Q: What surface of the target does this binder cover?

A: The target is an 8-oxo-dGTP diphosphatase from Bacillota. Two helices of a 69-residue minibinder cover a patch of loops, strands and helices that offers exposed backbone, hydrophobic side chains and several glutamates. Every structure and binding outcome here is a computational judgment from a predicted interface, not a measurement.

Q: Here is the target: MIQVAAAIIENVQGKILIARRKEGKSQGGLWEFPGGKIEADETAEECLRRELREEMNIEIDPYEFFGENEHFYGDVHISLIAYKAKFLGGEMKLVDHDDYEWVSLNQLNEFVFAPADVKFVEILLLLMR

And the starting binder: MLKNLTEEEMEEVIRKAGKRIANFPRAFVGDYYYYRENGYSEEETGEILSDMTRSFIKQMEMFLEANVF

The two are predicted to dock like this:
Amino acid sequence: MIQVAAAIIENVQGKILIARRKEGKSQGGLWEFPGGKIEADETAEECLRRELREEMNIEIDPYEFFGENEHFYGDVHISLIAYKAKFLGGEMKLVDHDDYEWVSLNQLNEFVFAPADVKFVEILLLLMR
Amino acid sequence: MLKNLTEEEMEEVIRKAGKRIANFPRAFVGDYYYYRENGYSEEETGEILSDMTRSFIKQMEMFLEANVF
Repeated sequence: MIQVAAAIIENVQGKILIARRKEGKSQGGLWEFPGGKIEADETAEECLRRELREEMNIEIDPYEFFGENEHFYGDVHISLIAYKAKFLGGEMKLVDHDDYEWVSLNQLNEFVFAPADVKFVEILLLLMR
Repeated sequence: MLKNLTEEEMEEVIRKAGKRIANFPRAFVGDYYYYRENGYSEEETGEILSDMTRSFIKQMEMFLEANVF
């Protein structure tokens, strides 16, 4: 089982960061909450801080566990662990994504997400009700 | 119950969503090559693509639900 962390990052306007996976990667062209594979001896929060610096050149504060979703790509078992996070700053520079948007909650259903992320989109949309 | 949007508001939402949805066929084809090139069989790749397609359908249902209620 591969553990992957994802950050539901909110800015001061209450908008959430989503990013589109680059063509040539698995699920290229689909949207996701940014994050990455949790490495040995790091927490999900440490992973998210590291990955967001590496992938997007931004600083975040992961402060609250949001949820976990297990997903299978064939026989590869992934555990996607989501944290709520605050955007702290930085100048956006994309490495493995080809687009990003800051969106309000009610805009999330306008995007097609990678399968593993859909559970979190669904939960976020329900919380808006 | 349908949301109380003007025709212009509804057309803009549909246009934005439609533009973003148009990426799905490319994601589908891209994943075919990605998994095949990374050692997955035709059968394993087909299962992944089927799951991806079911996820897409679910997401379209979620979009409809948000705009119908």

What does asparagine in place of the binder's Asp31 do?

A: Asp31, in the first helix, touches target Gln27 and hydrogen-bonds to its backbone. Predicted binding is greatly improved, and this becomes the baseline. Asparagine keeps those contacts and adds a bond to the target's Gly28 backbone, while binder Asn23 and Tyr35 gain bonds to target Gly29 and Gln27. An amide can donate hydrogen bonds, which probably suits this loop better than a carboxylate.

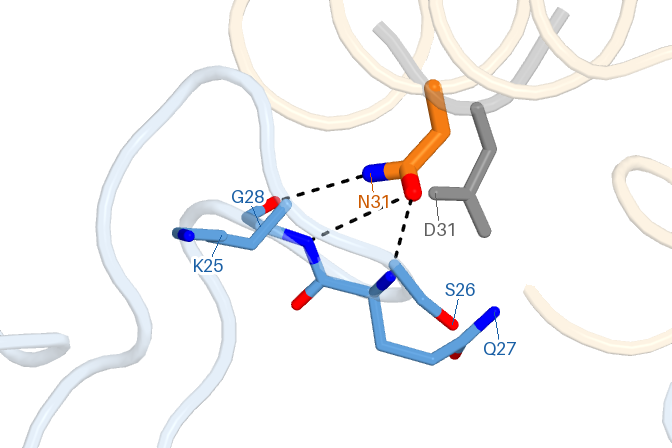
Asparagine in place of Asp31 near target Gln27 and Gly28, with the old side chain gray, the new one orange and target residues blue. Dashes in these pictures mark polar contacts in a single prediction; the description keeps to bonds found in a majority of the models.

Q: What about isoleucine in place of Val13, with serine in place of Asn31?

A: Val13 has no stable target contact, while Asn31 makes those backbone bonds. The design underperforms in silico. Isoleucine finds no partner, serine only grazes target Gln27, and binder Asn23 loses its bond. The missing bonds may be responsible, but neither swap is tested alone.

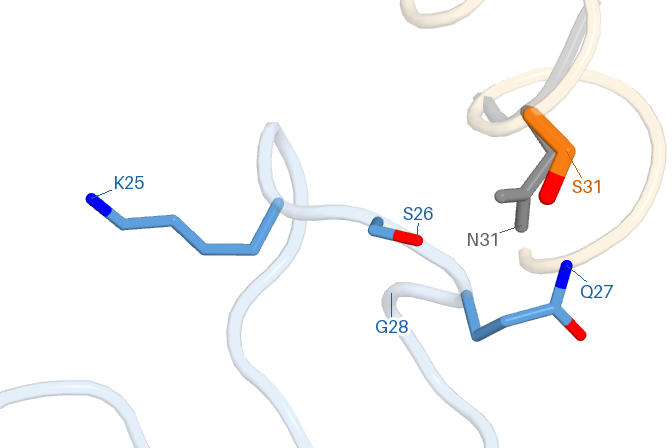
Serine in place of Asn31, beside target Lys25 through Gly28.

Q: And arginine in place of Asn31, with tyrosine in place of Asp51?

A: Asn31 holds the loop; Asp51, in the second helix, hydrogen-bonds to target His71 and touches Pro115. Predicted binding is sharply reduced. The binder cannot be placed reliably, so its contacts are unknown. Two bulky replacements may simply not fit.

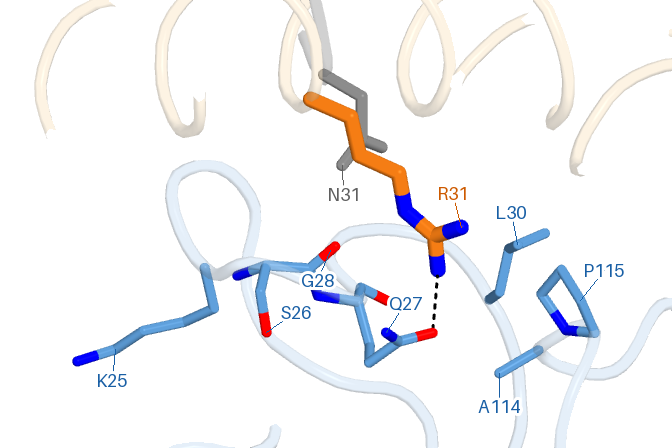
Arginine in place of Asn31, with target Gln27, Gly28, Leu30 and Pro115.

Q: How does tryptophan in place of Met52 fare alongside asparagine in place of Ala66?

A: Met52 rests against target Gln27 and Leu30, and Ala66 brushes Asn109. The pair is predicted to impair binding severely. Tryptophan adds target Pro115 and asparagine makes only glancing contacts, while binder Arg20 loses its bond to the target's Glu110 backbone. The large ring could be shifting the helices.

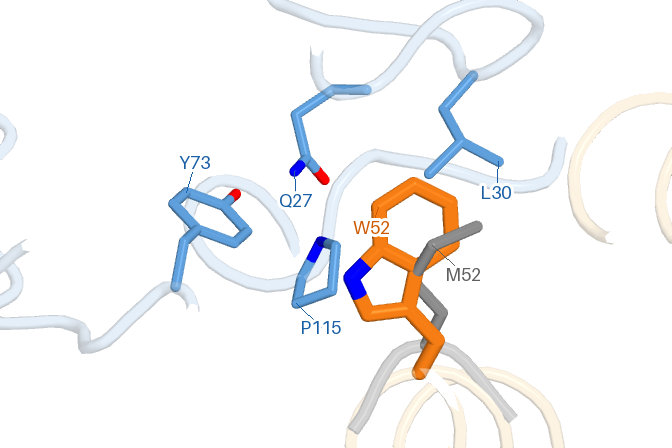
Tryptophan in place of Met52, among target Gln27, Leu30, Tyr73 and Pro115.

Q: What about asparagine in place of Asp51 and phenylalanine in place of Met62?

A: Asp51 bonds to target His71, and Met62 lies against target Glu122. Predicted binding is reduced. The His71 bond disappears, phenylalanine sits against target Asn109 and Glu110, and binder Arg20 replaces Lys16 as Glu110's salt-bridge partner. This suggests a shifted pose, which either swap could cause.

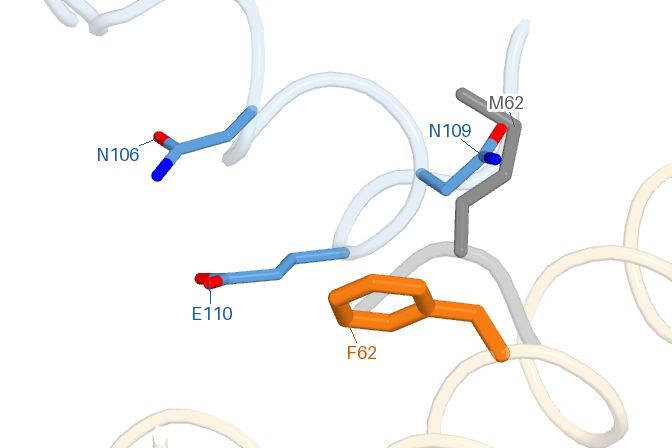
Phenylalanine in place of Met62 near target Asn109 and Glu110, with the old binder overlaid on the new pose.

Q: And isoleucine in place of Tyr34, plus phenylalanine in place of Ser55?

A: Tyr34 covers target Gly24, Lys25 and Ser26, while Ser55 meets target Pro115. This underperforms the baseline in silico. On the target, isoleucine reaches only Gly24, and phenylalanine adds His71 and Val118. Reduced loop coverage or crowding near the proline may outweigh those gains.

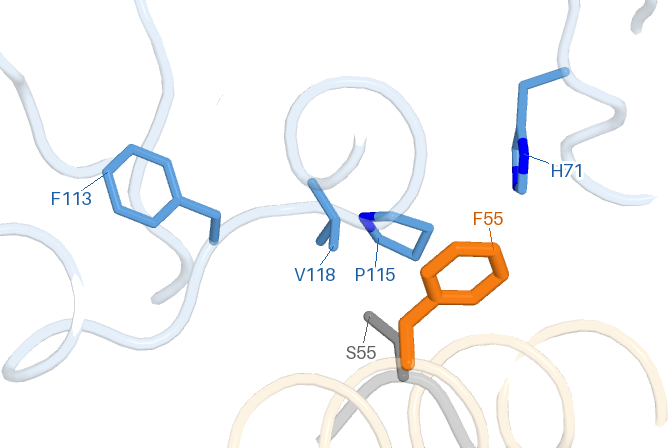
Phenylalanine in place of Ser55, with target His71, Phe113, Pro115 and Val118.

Q: What comes of methionine in place of Arg20, with serine in place of Asn31?

A: Binder Arg20 lies along target Asn109 through Val112, bonding to backbone there; Asn31 bonds to target Gln27 and Gly28. The design outperforms in silico, so both swaps enter the baseline. Methionine rests on target Glu110 and Val112, serine skims its loop, and binder Ala27 and Phe63 pick up target Leu30 and Glu110. Since serine also appears in an underperforming pair, methionine's nonpolar fit plausibly helps, though no design isolates it.

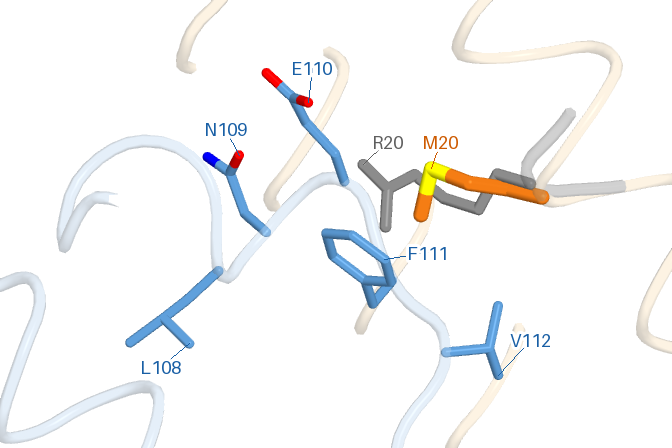
Methionine in place of Arg20, beside target Leu108 through Val112.

Q: What about arginine in place of Glu47?

A: Glu47, in the second helix, has no lasting target contact. Predicted binding is essentially unchanged, so the baseline stays. Arginine forms a salt bridge with target Asp75, perhaps too exposed to water to add much.

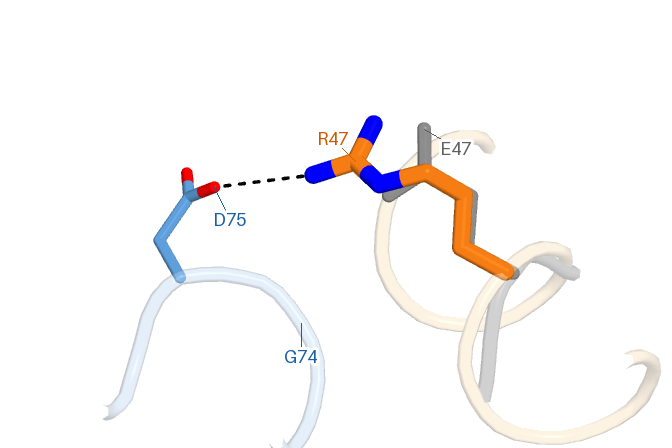
Arginine in place of Glu47, near target Gly74 and Asp75.

Q: And alanine in place of Glu61?

A: Glu61 also lacks a steady partner. The design roughly matches the baseline in silico and is not kept. Alanine stays off the target too, which probably explains the tolerance.

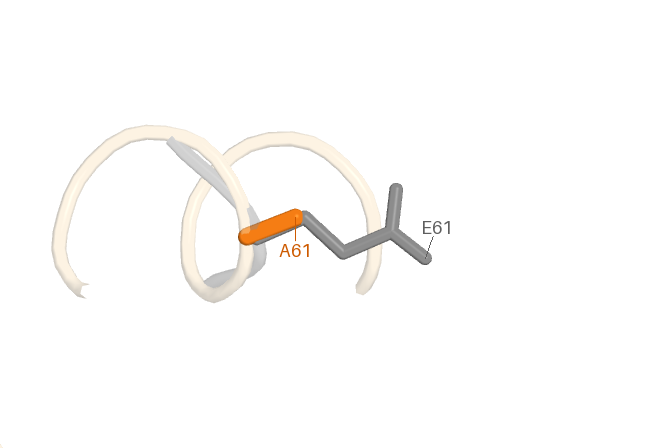
Alanine in place of Glu61, with no target residue close enough to draw.

Q: How about tyrosine in place of Glu44, with isoleucine in place of Ser55?

A: Glu44 sits near the like-charged target Asp75, and Ser55 touches target Pro115. Predicted binding is greatly reduced. Tyrosine meets target Tyr73 and isoleucine adds Val118, but binder Ala27, Tyr35 and Ile48 each lose a contact. Both designs that enlarge position 55 underperform, hinting at limited room, although each carries a second swap.

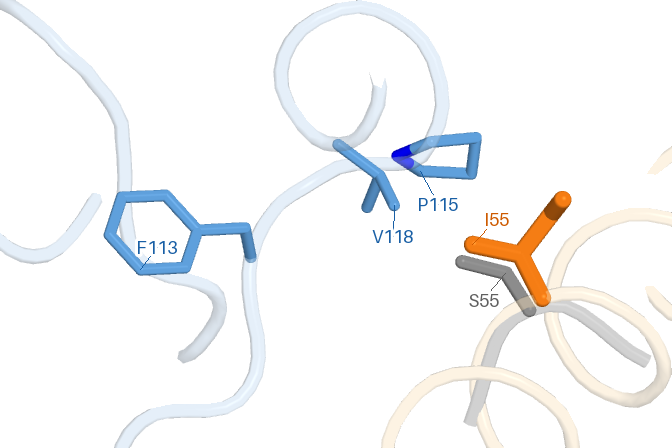
Isoleucine in place of Ser55, beside target Phe113, Pro115 and Val118.

Q: What does glutamine in place of Asn67 do?

A: Asn67, near the binder's end, only brushes target Asn109. The swap is predicted to leave binding about the same and is set aside. Glutamine has no stable contact, so that light touch seems dispensable.

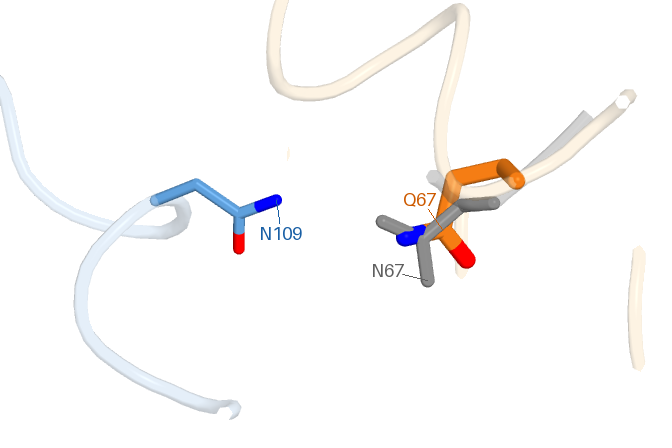
Glutamine in place of Asn67, near target Asn109.

Q: And glutamine in place of Met20, with aspartate in place of Phe63?

A: Both old residues lie against target Glu110, and Met20 also covers target Val112. The design underperforms by a wide margin in silico. Both replacements hydrogen-bond to target Asn109, but binder Lys16 loses its salt bridge and binder Asn23 its backbone bond. Trading nonpolar packing for polar groups, including a negative charge near Glu110, is probably costly.

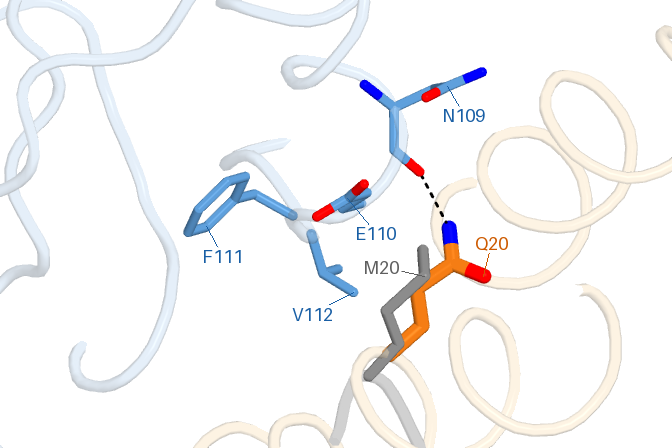
Glutamine in place of Met20, beside target Asn109 through Val112.

Q: What about asparagine in place of Tyr35?

A: Tyr35 hydrogen-bonds to target Ser26 and Gln27. Predicted binding is about unchanged, and tyrosine stays. The shorter asparagine loses both bonds, suggesting that they contribute little overall.

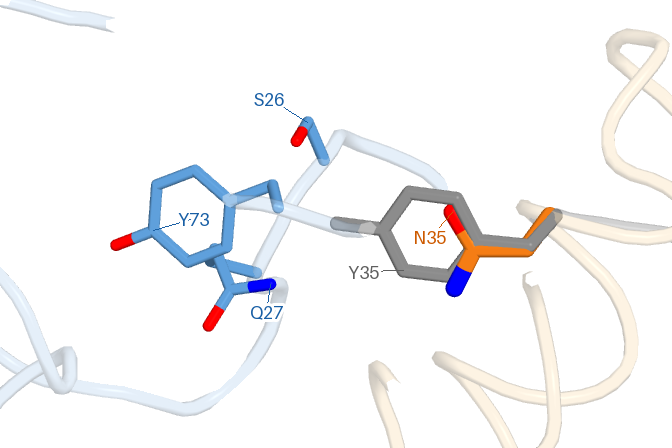
Asparagine in place of Tyr35, with target Ser26, Gln27 and Tyr73.

Q: What if arginine in place of Glu47 is combined with alanine in place of Glu61?

A: Neither glutamate steadily touches the target. The combination runs level with the baseline in silico and is not carried forward. The salt bridge to target Asp75 reappears, again without evident benefit.

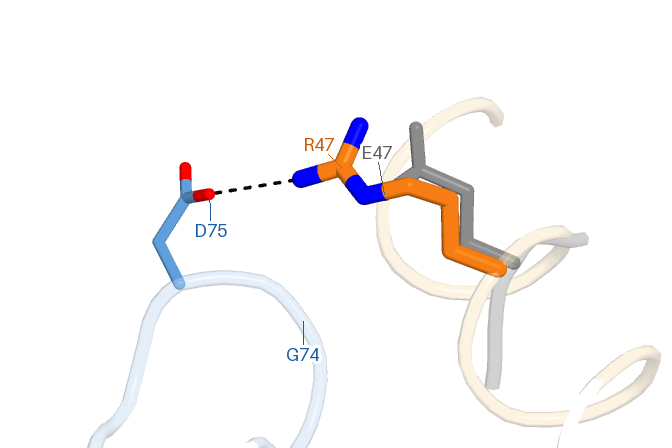
Arginine in place of Glu47, alongside target Gly74 and Asp75.

Q: How does tyrosine in place of Gln59 fare?

A: Gln59, in the second helix, nestles against target Val112, Phe113 and Val118 and bonds to Phe113's backbone. The swap is predicted to impair binding greatly. Tyrosine reaches target Val121 and bonds to the backbone of Ala114 and Val118, but gives up the Phe113 bond. Glutamine's particular fit apparently matters more than extra contacts.

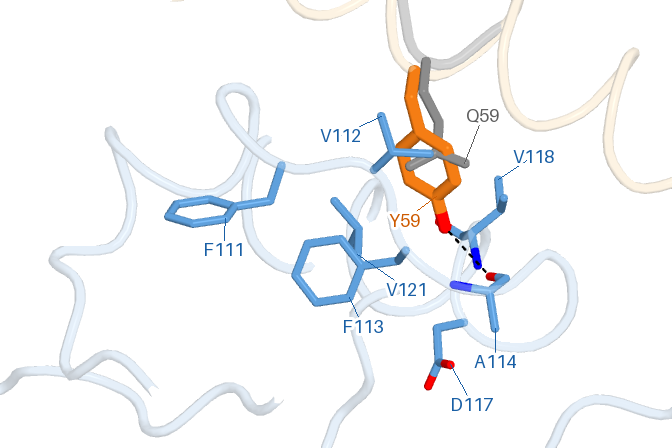
Tyrosine in place of Gln59, among target Val112, Phe113, Ala114, Val118 and Val121.

Q: And tryptophan in place of Gln59?

A: It replaces the same glutamine bonded to target Phe113. Predicted binding is again much reduced. Tryptophan turns toward target Asn109 and Phe111, leaving Val118, while binder Asn23 and Ala27 lose contacts. Binder Ser55 picks up a Phe113 backbone bond without rescuing the design, so the site probably needs glutamine's slim shape as well as its amide.

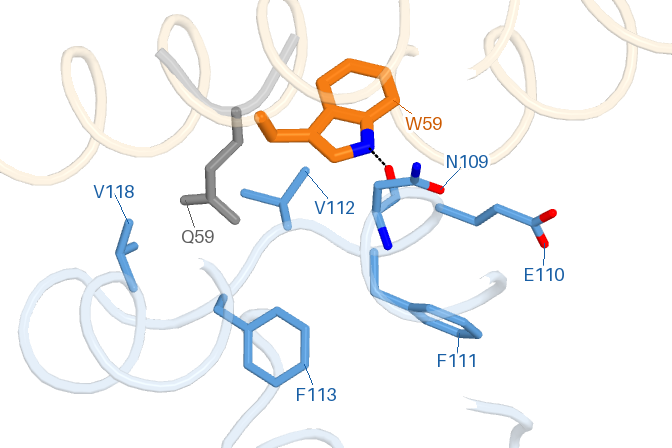
Tryptophan in place of Gln59, with target Asn109 through Phe113 and Val118.

Q: What about arginine in place of Lys58?

A: Lys58 forms a salt bridge with target Glu122. Predicted binding holds steady, and lysine remains. Arginine makes the same bridge, so either positive side chain seems adequate.

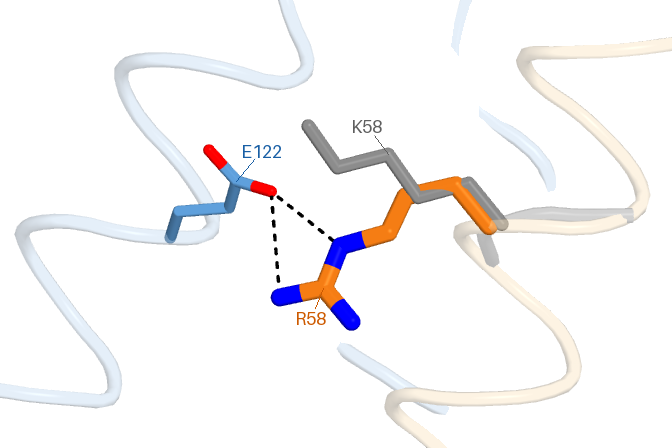
Arginine in place of Lys58, beside target Glu122.

Q: And serine in place of Pro25, with arginine in place of Glu65?

A: Neither old residue has a stable target contact. This design outperforms in silico and becomes the baseline. The new residues also lack steady partners, but binder Asn23 gains a bond to target Trp31, and binder Phe63 reaches target Asn109. Direct contacts do not explain the gain. Removing proline may relax the first helix, or the charge reversal may suit an acidic surface.

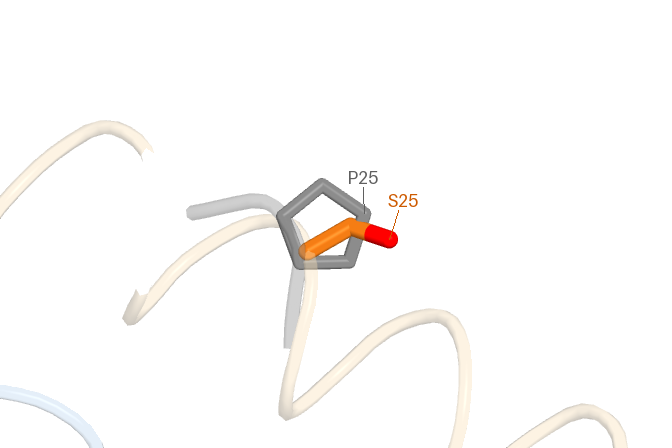
Serine in place of Pro25, with no target residue near enough to show.

Q: Which design is best overall?

A: That one, with a confidently modelled interface and predicted binding far better than the start's. It carries methionine in place of Arg20, serine in place of both Pro25 and Asp31, and arginine in place of Glu65.

Its sequence is: MLKNLTEEEMEEVIRKAGKMIANFSRAFVGSYYYYRENGYSEEETGEILSDMTRSFIKQMEMFLRANVF

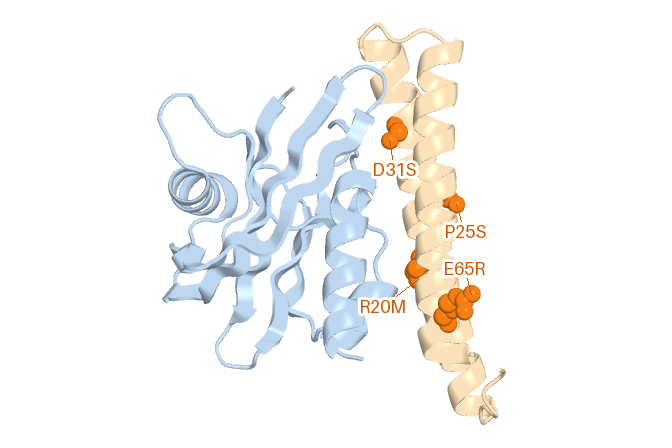
The whole final complex, with the target pale blue, the binder pale orange and side chains that differ from the start as orange spheres.

Q: What does this target want from a binder?

A: On the second helix, the predictions most clearly favor glutamine at 59, bonded to the target's Phe113 backbone. Paired swaps more tentatively support a small residue at 55 against target Pro115, aspartate at 51 for target His71, methionine at 52 on target Leu30, and phenylalanine at 63 beside target Glu110. Either lysine or arginine serves at 58.

On the first helix, they favor methionine at 20 against target Val112 and, tentatively, tyrosine at 34 across the loop. Position 31 suits a compact neutral residue: asparagine, or serine when accompanied by Met20. Ser25 and Arg65 help as a pair, apparently indirectly.

The predictions argue against large aromatics at 59 and, less certainly, against added bulk at 31, 52 or 55 and polar replacements at 20 and 63 together. On this surface, extra contacts alone are a poor guide to predicted binding.